# Designing a minibinder against an HPA2-related acetyltransferase

The target is "Histone acetyltransferase HPA2 and related acetyltransferase" from Rhodospirillales.

Target sequence: MSVCVRPARPEDSGDILRLLRLLAAFEGEPDGVVTTEDTIRADGFGPERRFEALLAEVDGAVRGMAVLYQAYSSWRGAPTLVVHDLFVDEAARGTGAGKTLLSAAAALAMERGCCRMDVNVVAWNAEGRKFYERQGFAALPDWLPHRLDRQGMERLVGAGRIGGQGGQPPCG

Starting binder: MVTLSKLRYSKDPKAAYEKYLLQVERHKKNAEEQVKRAKDPKEKEEYKKIAKEAFELYEKEAEKMKKLLN

Computed backbone of the complex, before any changes:
């Protein structure tokens, strides 16, 4: 049994979609993945990359992935690497593939001058939380994520046009 | 997951609430499976505490949503 981690290629877009669907099902959101193979290819491998991926191969088969994107720490003046998804399918559990994926992501982060790596894990997922703790990640209990969906953003833009009148006061 | 805001502005708030409850039940089943797989009694008890705390938050949110239905 061997684990090999490598950067994803455009030809892996189907495997990425498959693994995303398995992750969503595992997390209790089986209908949550609405992206497509074509979108993954365009956004992961096109001229304006929005994300990147590492794949774990176990005995020659793609069995895991880390979906990553780069963000920025304005306080540190340096990039950060976000591990947005980390998933190893059931057949490859216990092989060390998840740790190998994280190690490879950390190597990329260091190569790029990132000052940290970030991950979010859903509160009920005790296994995931313990896995990250064992790798040295620290939970940040003082930070509360907040989210505004598309409809909320539309309402917020409308509120900024208070009164339905033309123009805001000039700045200055 | 369905949020309180999404339910408040939904064209079908009852369906949104029912979807939230389904999502919570799926998460609960997954958390229970992790408890079953825990390697020893200490880890099993820790996983139970984590799950309990997480699902108390979901229950509070469900109560808020239920009040909006009515």
């Amino acid at each position: 049994m061997s684990v090999c981690v490598r950067p994803a290629r455009p030809e892996d877009s189907g495997d990425i979609l498959r693994l995303l669907r398995l992750l969503a099902a595992f997390e209790g959101e089986p209908d949550g993945v609405v992206t497509t193979e074509d979108t993954i290819r365009a956004d992961g491998f096109g001229p304006e990359r929005r994300f990147e991926a590492l794949l774990a191969e176990v005995d020659g088969a793609v069995r895991g992935m880390a979906v990553l994107y780069q963000a920025y720490s304005s306080w540190r003046g340096a990039p950060t690497l976000v591990v947005h998804d980390l998933f190893v399918d059931e057949a490859a559990r216990g092989t060390g593939a998840g740790k190998t994926l994280l190690s490879a992501a950390a190597a990329l982060a260091m190569e790029r001058g990132c000052c940290r790596m970030d991950v979010n894990v859903v509160a009920w997922n005790a296994e995931g939380r313990k896995f990250y703790e064992r790798q040295g990640f620290a939970a940040l209990p003082d930070w509360l994520p907040h989210r505004l969906d598309r409809q909320g953003m539309e309402r917020l833009v409308g509120a900024g046009r208070i009164g339905g009148q033309g123009g805001q006061p000039p700045c200055g | 997951m369905v949020t309180l805001s999404k339910l408040r502005y939904s064209k079908d708030p009852k369906a949104a609430y029912e979807k939230y409850l389904l999502q919570v039940e799926r998460h609960k089943k997954n958390a229970e499976e992790q408890v079953k797989r825990a390697k020893d009694p200490k880890e099993k008890e820790e996983y139970k505490k984590i799950a309990k705390e997480a699902f108390e938050l979901y229950e509070k949110e469900a109560e808020k949503m239920k009040k909006l239905l009515n």

All structures and binding outcomes here are computer predictions, not measurements.

## 1. S5K, R37Y, F55L

The starting binder is the first template. Its Ser5 hydrogen-bonds to the target's Arg155, its Arg37 forms a salt bridge with target Glu127 near Arg93, and its Phe55 rests on target Trp124.

Predicted binding is weaker, and the mutant has no reliable pose. Possible costs include a lysine facing an arginine, a lost charge pair and less aromatic surface against the tryptophan.

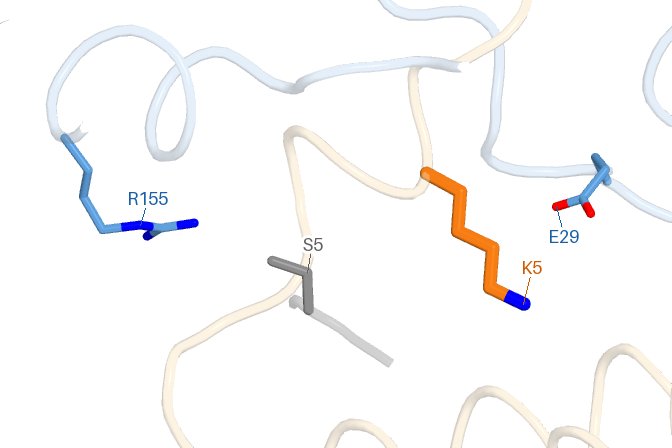
S5K overlaid on the template's pose near target Glu29 and Arg155, with the old side chain gray, the new one orange and target residues blue. Only one of the repeated predictions is pictured each time, with dashes for its possible hydrogen bonds; the description keeps to bonds found in a majority of the models.

## 2. K6F, Y9E, E46S

Binder Lys6 grazes target Asp149, binder Tyr9 lies against target Arg155, and binder Glu46 pairs with target Lys130.

The mutant is predicted to bind more weakly and cannot be placed with confidence. Glutamate could pair with arginine, but that may not repay losing the tyrosine's broad face and the salt bridge.

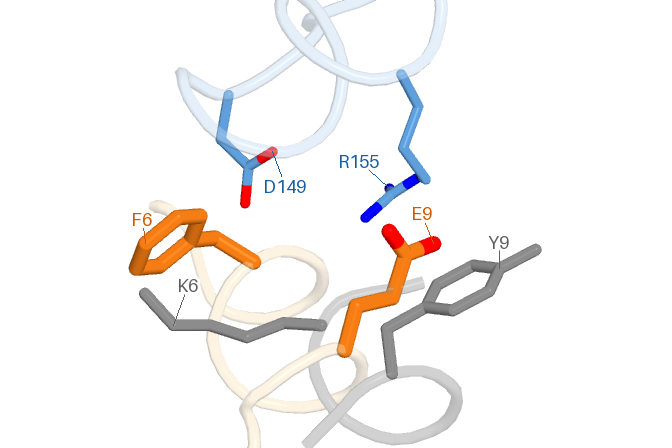
Y9E and K6F overlaid on the template's pose, with target Asp149 and Arg155.

## 3. N30K, A31M, Y47E

The binder's Asn30 hydrogen-bonds to the target's Phe26 backbone and, like neighboring Ala31, touches target Trp124. Binder Tyr47 covers target Ala126, Glu127 and Lys130.

Predicted binding is much weaker, with no dependable pose. Longer side chains may crowd the tryptophan, while position 47 trades a ring for a negative charge near target Glu127.

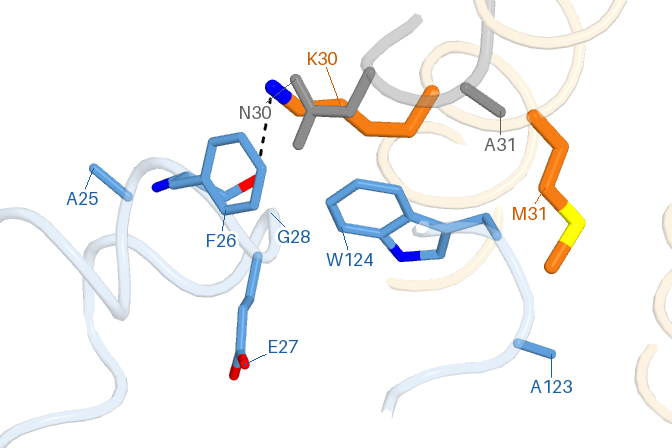
N30K and A31M with target Phe26, Glu27 and Trp124.

## 4. N30M, Q34H, I50E

Besides Asn30, this mutant replaces binder Gln34, which hydrogen-bonds to target Asn125 and the backbone of Ala126 and Glu127. Binder Ile50 sits against target Trp124, Ala126 and Arg129.

The substitutions greatly weaken predicted binding and leave the pose uncertain. Histidine probably cannot reproduce glutamine's hydrogen bonds, and glutamate is a poor substitute for greasy packing.

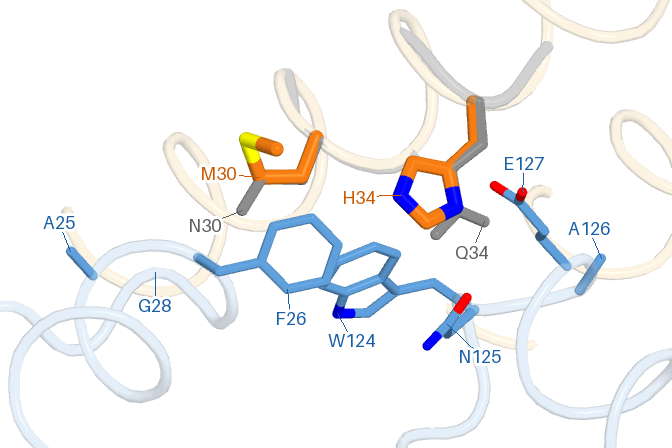
Q34H and N30M with target Phe26, Trp124, Asn125, Ala126 and Glu127.

## 5. E46Q, Y47W, Y58Q

On the binder's third helix, Glu46 pairs with target Lys130, Tyr47 covers the start of that target helix, and Tyr58 leans on target Trp124.

Much weaker binding is predicted, without a trustworthy pose. Removing a charge pair and an aromatic contact could explain this, as could the extra bulk at position 47.

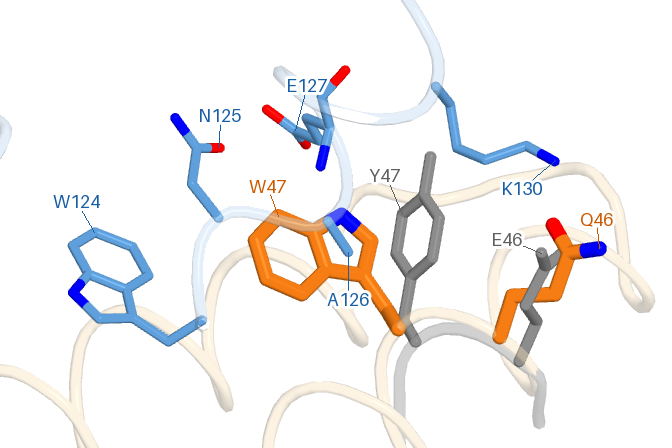
Y47W and E46Q overlaid on the template's pose, with target Ala126, Glu127 and Lys130.

## 6. K6Q, H27R, N30E

Binder His27 hydrogen-bonds to the target's Glu27 backbone and Trp124, and touches Gly28. Binder Lys6 skims target Asp149, while binder Asn30 bonds to the target's Phe26 backbone.

Predicted binding is much stronger, and this mutant becomes the template. Binder Arg27 keeps the backbone bond and tryptophan packing and adds a salt bridge to target Glu29, which loses its hydrogen bond with binder Gln23. Binder Glu30 lies against target Phe26 and Trp124, despite nearby Glu127, and binder Gln6 still only skims its neighbor. The new charge pair is a plausible cause, though no substitution is tested alone.

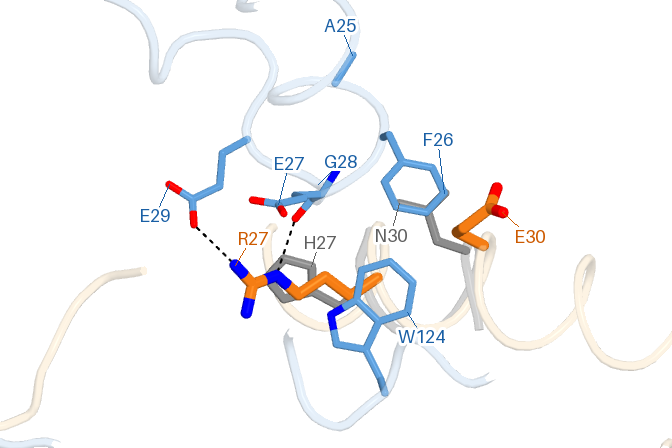
H27R and N30E with target Phe26, Glu27, Glu29 and Trp124.

## 7. Y47F, A51G, L57M

Binder Tyr47 contacts target Ala126, Glu127 and Lys130. The binder's Ala51 and Leu57 make no lasting target contact.

With stronger predicted binding, the mutant takes over as template. Binder Phe47 stays on target Ala126 and Glu127, binder Met57 brushes target Ala123, and binder Gly51 has no steady partner. The tyrosine hydroxyl seems dispensable, but these contacts do not explain the gain.

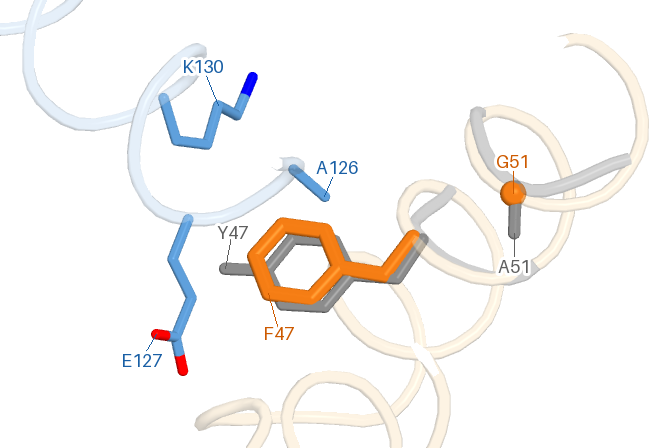
Y47F and A51G with target Ala126, Glu127 and Lys130.

## 8. R26Q, R27A, F47Y

Binder Arg26 lies over target Gly28 and Pro30, beside the salt bridge from binder Arg27 to target Glu29. Binder Phe47 covers target Ala126 and Glu127.

Here predicted binding weakens. Binder Gln26 reaches only target Gly28, binder Ala27 keeps only target Trp124, and position 47 retains its partners. A looser hold on the target's 28–30 loop is the likely cost.

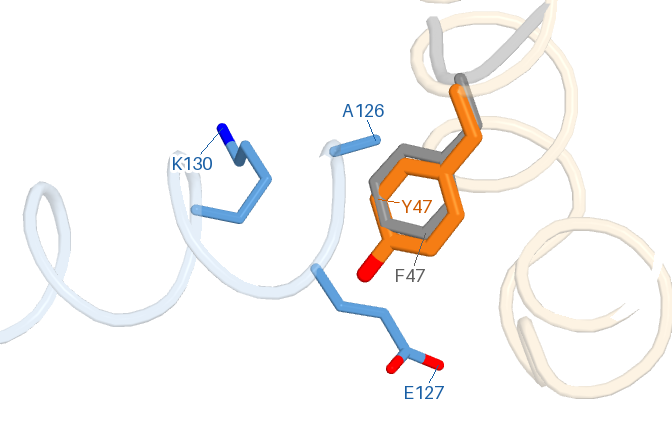
F47Y with target Ala126, Glu127 and Lys130.

## 9. M1P, Y9K, Q34R

The backbone of binder Met1 hydrogen-bonds to target Glu29, binder Tyr9 rests on target Arg155, and binder Gln34 bonds along target residues 125–127.

Binding is predicted to be far weaker, and no convincing pose emerges. Lysine may repel the target's arginine, while arginine at position 34 may be too long for glutamine's niche.

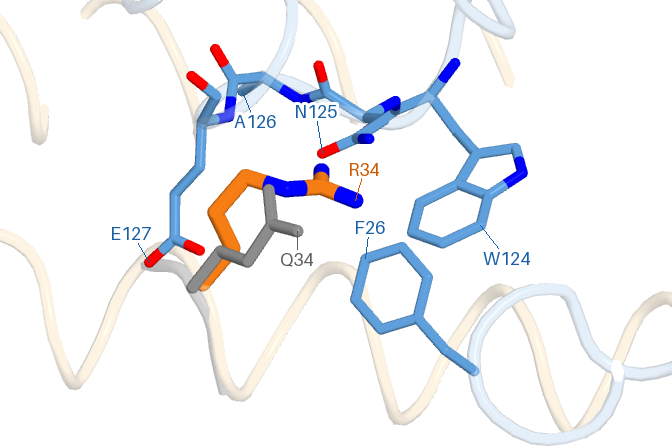
Q34R overlaid on the template's pose, with target Asn125, Ala126 and Glu127.

## 10. Y9F, E30W, E46Y

Binder Tyr9 meets target Arg155, and binder Glu30 touches target Phe26 and Trp124. Binder Glu46 pairs with target Lys130, close to Glu133.

The prediction is for much weaker binding, with the pose unresolved. Although two like-charge neighbors are avoided, the salt bridge is sacrificed and tryptophan may fit poorly at position 30.

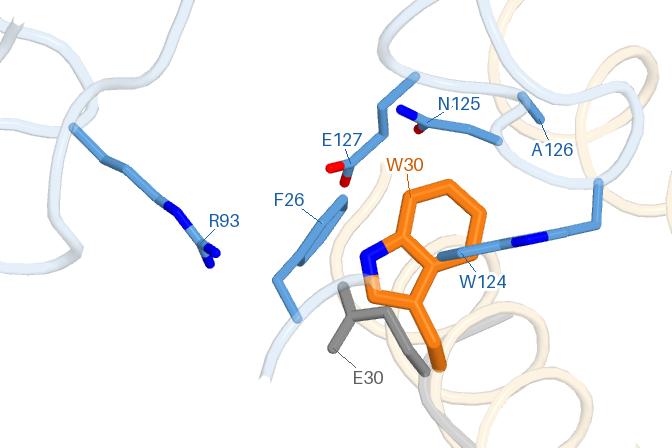
E30W overlaid on the template's pose, with target Phe26, Trp124 and Glu127.

## 11. E46Y, F47K, A54L

The binder's Glu46 and Phe47 hold the target helix bearing Ala126, Glu127 and Lys130. Its small Ala54 nestles against target Ala123 and Trp124.

Predicted binding becomes far weaker, and the mutant lacks a credible pose. It gives up a charge pair and a ring, and leucine may push the two surfaces apart.

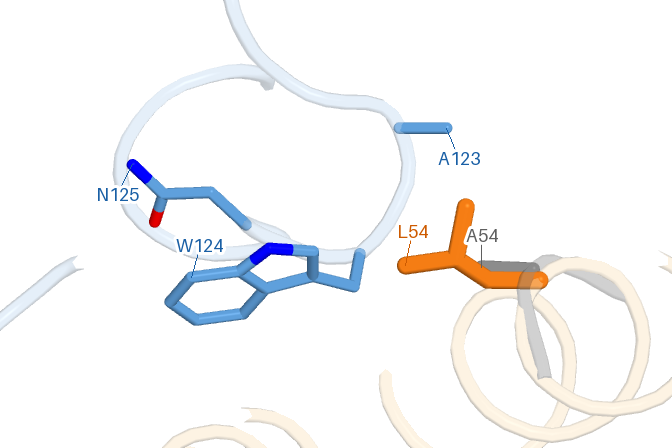
A54L overlaid on the template's pose, with target Ala123, Trp124 and Asn125.

## 12. Q23S, R27M, E30W

Binder Gln23 touches target Glu29, the salt-bridge partner of binder Arg27. Binder Glu30 contacts target Phe26 and Trp124.

This combination is predicted to bind much more weakly. Binder Ser23 hydrogen-bonds to target Glu29 and the Gly28 backbone, binder Trp30 keeps both aromatic partners, and the binder's Ala31 and Arg37 gain packing. Binder Met27, however, only packs against target Glu27 and Trp124. The added contacts apparently cannot replace arginine's salt bridge and backbone bond, though the bulky tryptophan may also contribute.

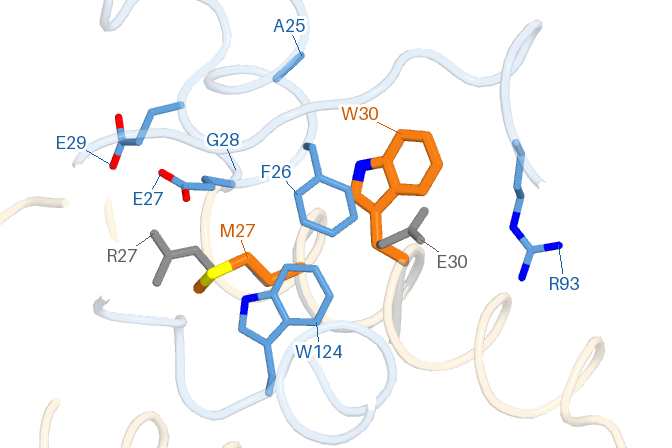
R27M and E30W with target Phe26, Glu27, Glu29 and Trp124.

## 13. Y17F, Q23I, K67A

Binder Gln23 rests on target Glu29, whereas the binder's Tyr17 and Lys67 have no steady target partners.

Stronger binding is predicted, making this the new template. Binder Ile23 covers target Gly28 and Glu29, while the other two positions remain uninvolved. Hydrogen bonds appear from binder Gln6 to target Asp149 and from binder Arg26 to the target's Gly28 backbone. Isoleucine may seat the loop more snugly, but indirect effects of the other substitutions remain possible.

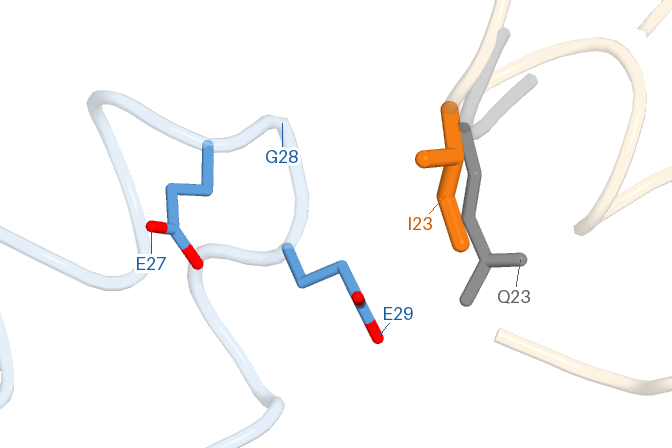
Q23I with target Glu27, Gly28 and Glu29.

## 14. R26I, R27H, E46D

The binder's Arg26 and Arg27 grip target residues 27–30 through backbone bonds, packing and a salt bridge. Binder Glu46 pairs with target Lys130.

Predicted binding turns out much weaker. Binder Asp46 preserves its pairing, and binder His27 hydrogen-bonds to the target's Glu27 backbone and Trp124, but the Glu29 salt bridge disappears. Binder Ile26 only touches target Gly28, which binder Ile23 now misses. This again suggests that the loop favors the two arginines.

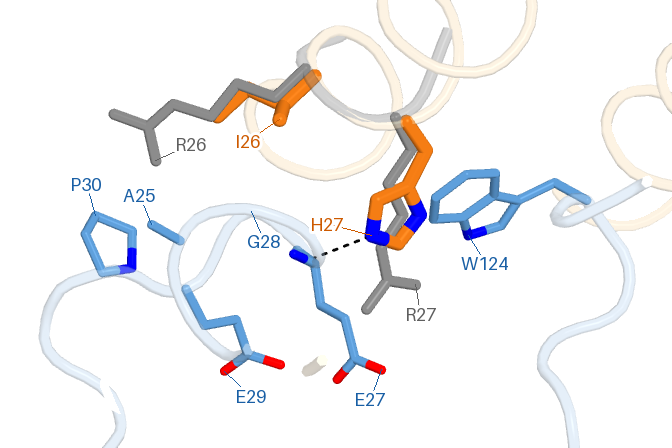
R27H and R26I with target Glu27, Gly28, Glu29, Pro30 and Trp124.

## 15. E30R, F47E, Y58N

The binder's Glu30 and Tyr58 both touch target Trp124, and its Phe47 lies across target Ala126, Glu127 and Lys130.

The mutant shows far weaker predicted binding and no well-defined pose. Losing two rings probably outweighs any attraction between the new arginine and target Glu127.

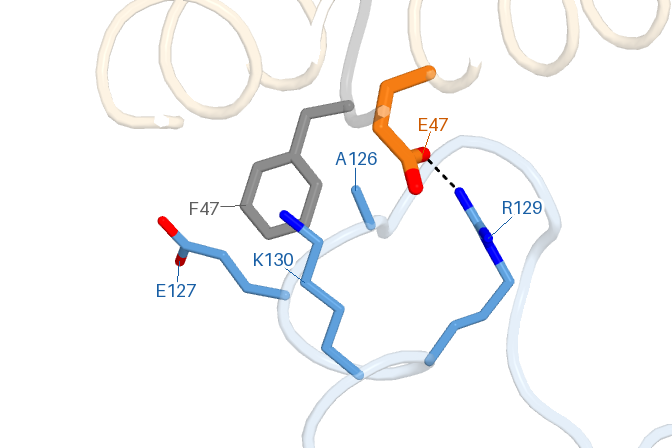
F47E with target Ala126, Glu127, Arg129 and Lys130.

## What the target favors

The best design is mutant 13, which also carries the substitutions of mutants 6 and 7. Its modelled interface is confident, and its predicted binding is much stronger than the starting binder's.

Final binder: MVTLSQLRYSKDPKAAFEKYLLIVERRKKEAEEQVKRAKDPKEKEEFKKIGKEAFEMYEKEAEKMKALLN

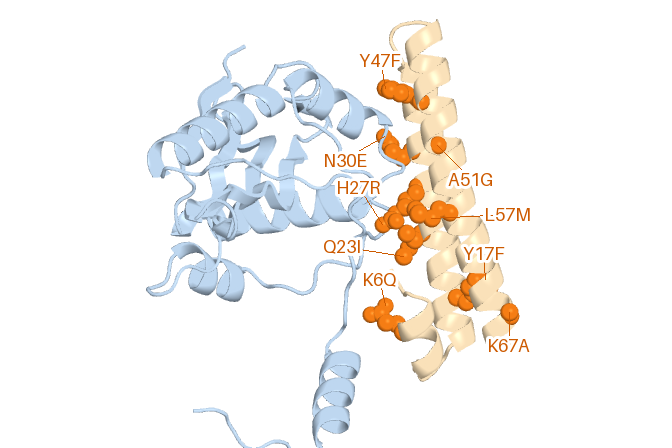
The final complex, with the target pale blue, the binder pale orange and substituted side chains as orange spheres.

The predictions favor surrounding target Trp124 with the binder's Arg27, Glu30, small Ala54 and aromatic Phe55 and Tyr58. The target's 27–30 segment suits long, positive side chains at binder positions 26 and 27, with isoleucine packing at 23.

Along the target's 126–130 helix, the preferred binder has hydrogen-bonding Gln34, a phenyl ring at 47 and hydrophobic Ile50, flanked by salt bridges from Arg37 and Glu46. Binder Gln6 and Tyr9 add contacts with target Asp149 and Arg155.

Since substitutions always come in groups, the cautions are inferences. The predictions disfavor replacing binder Arg27 or Gln34, putting charges at 47 or 50, losing the ring at 58, and placing lysine, arginine, methionine or tryptophan at 30.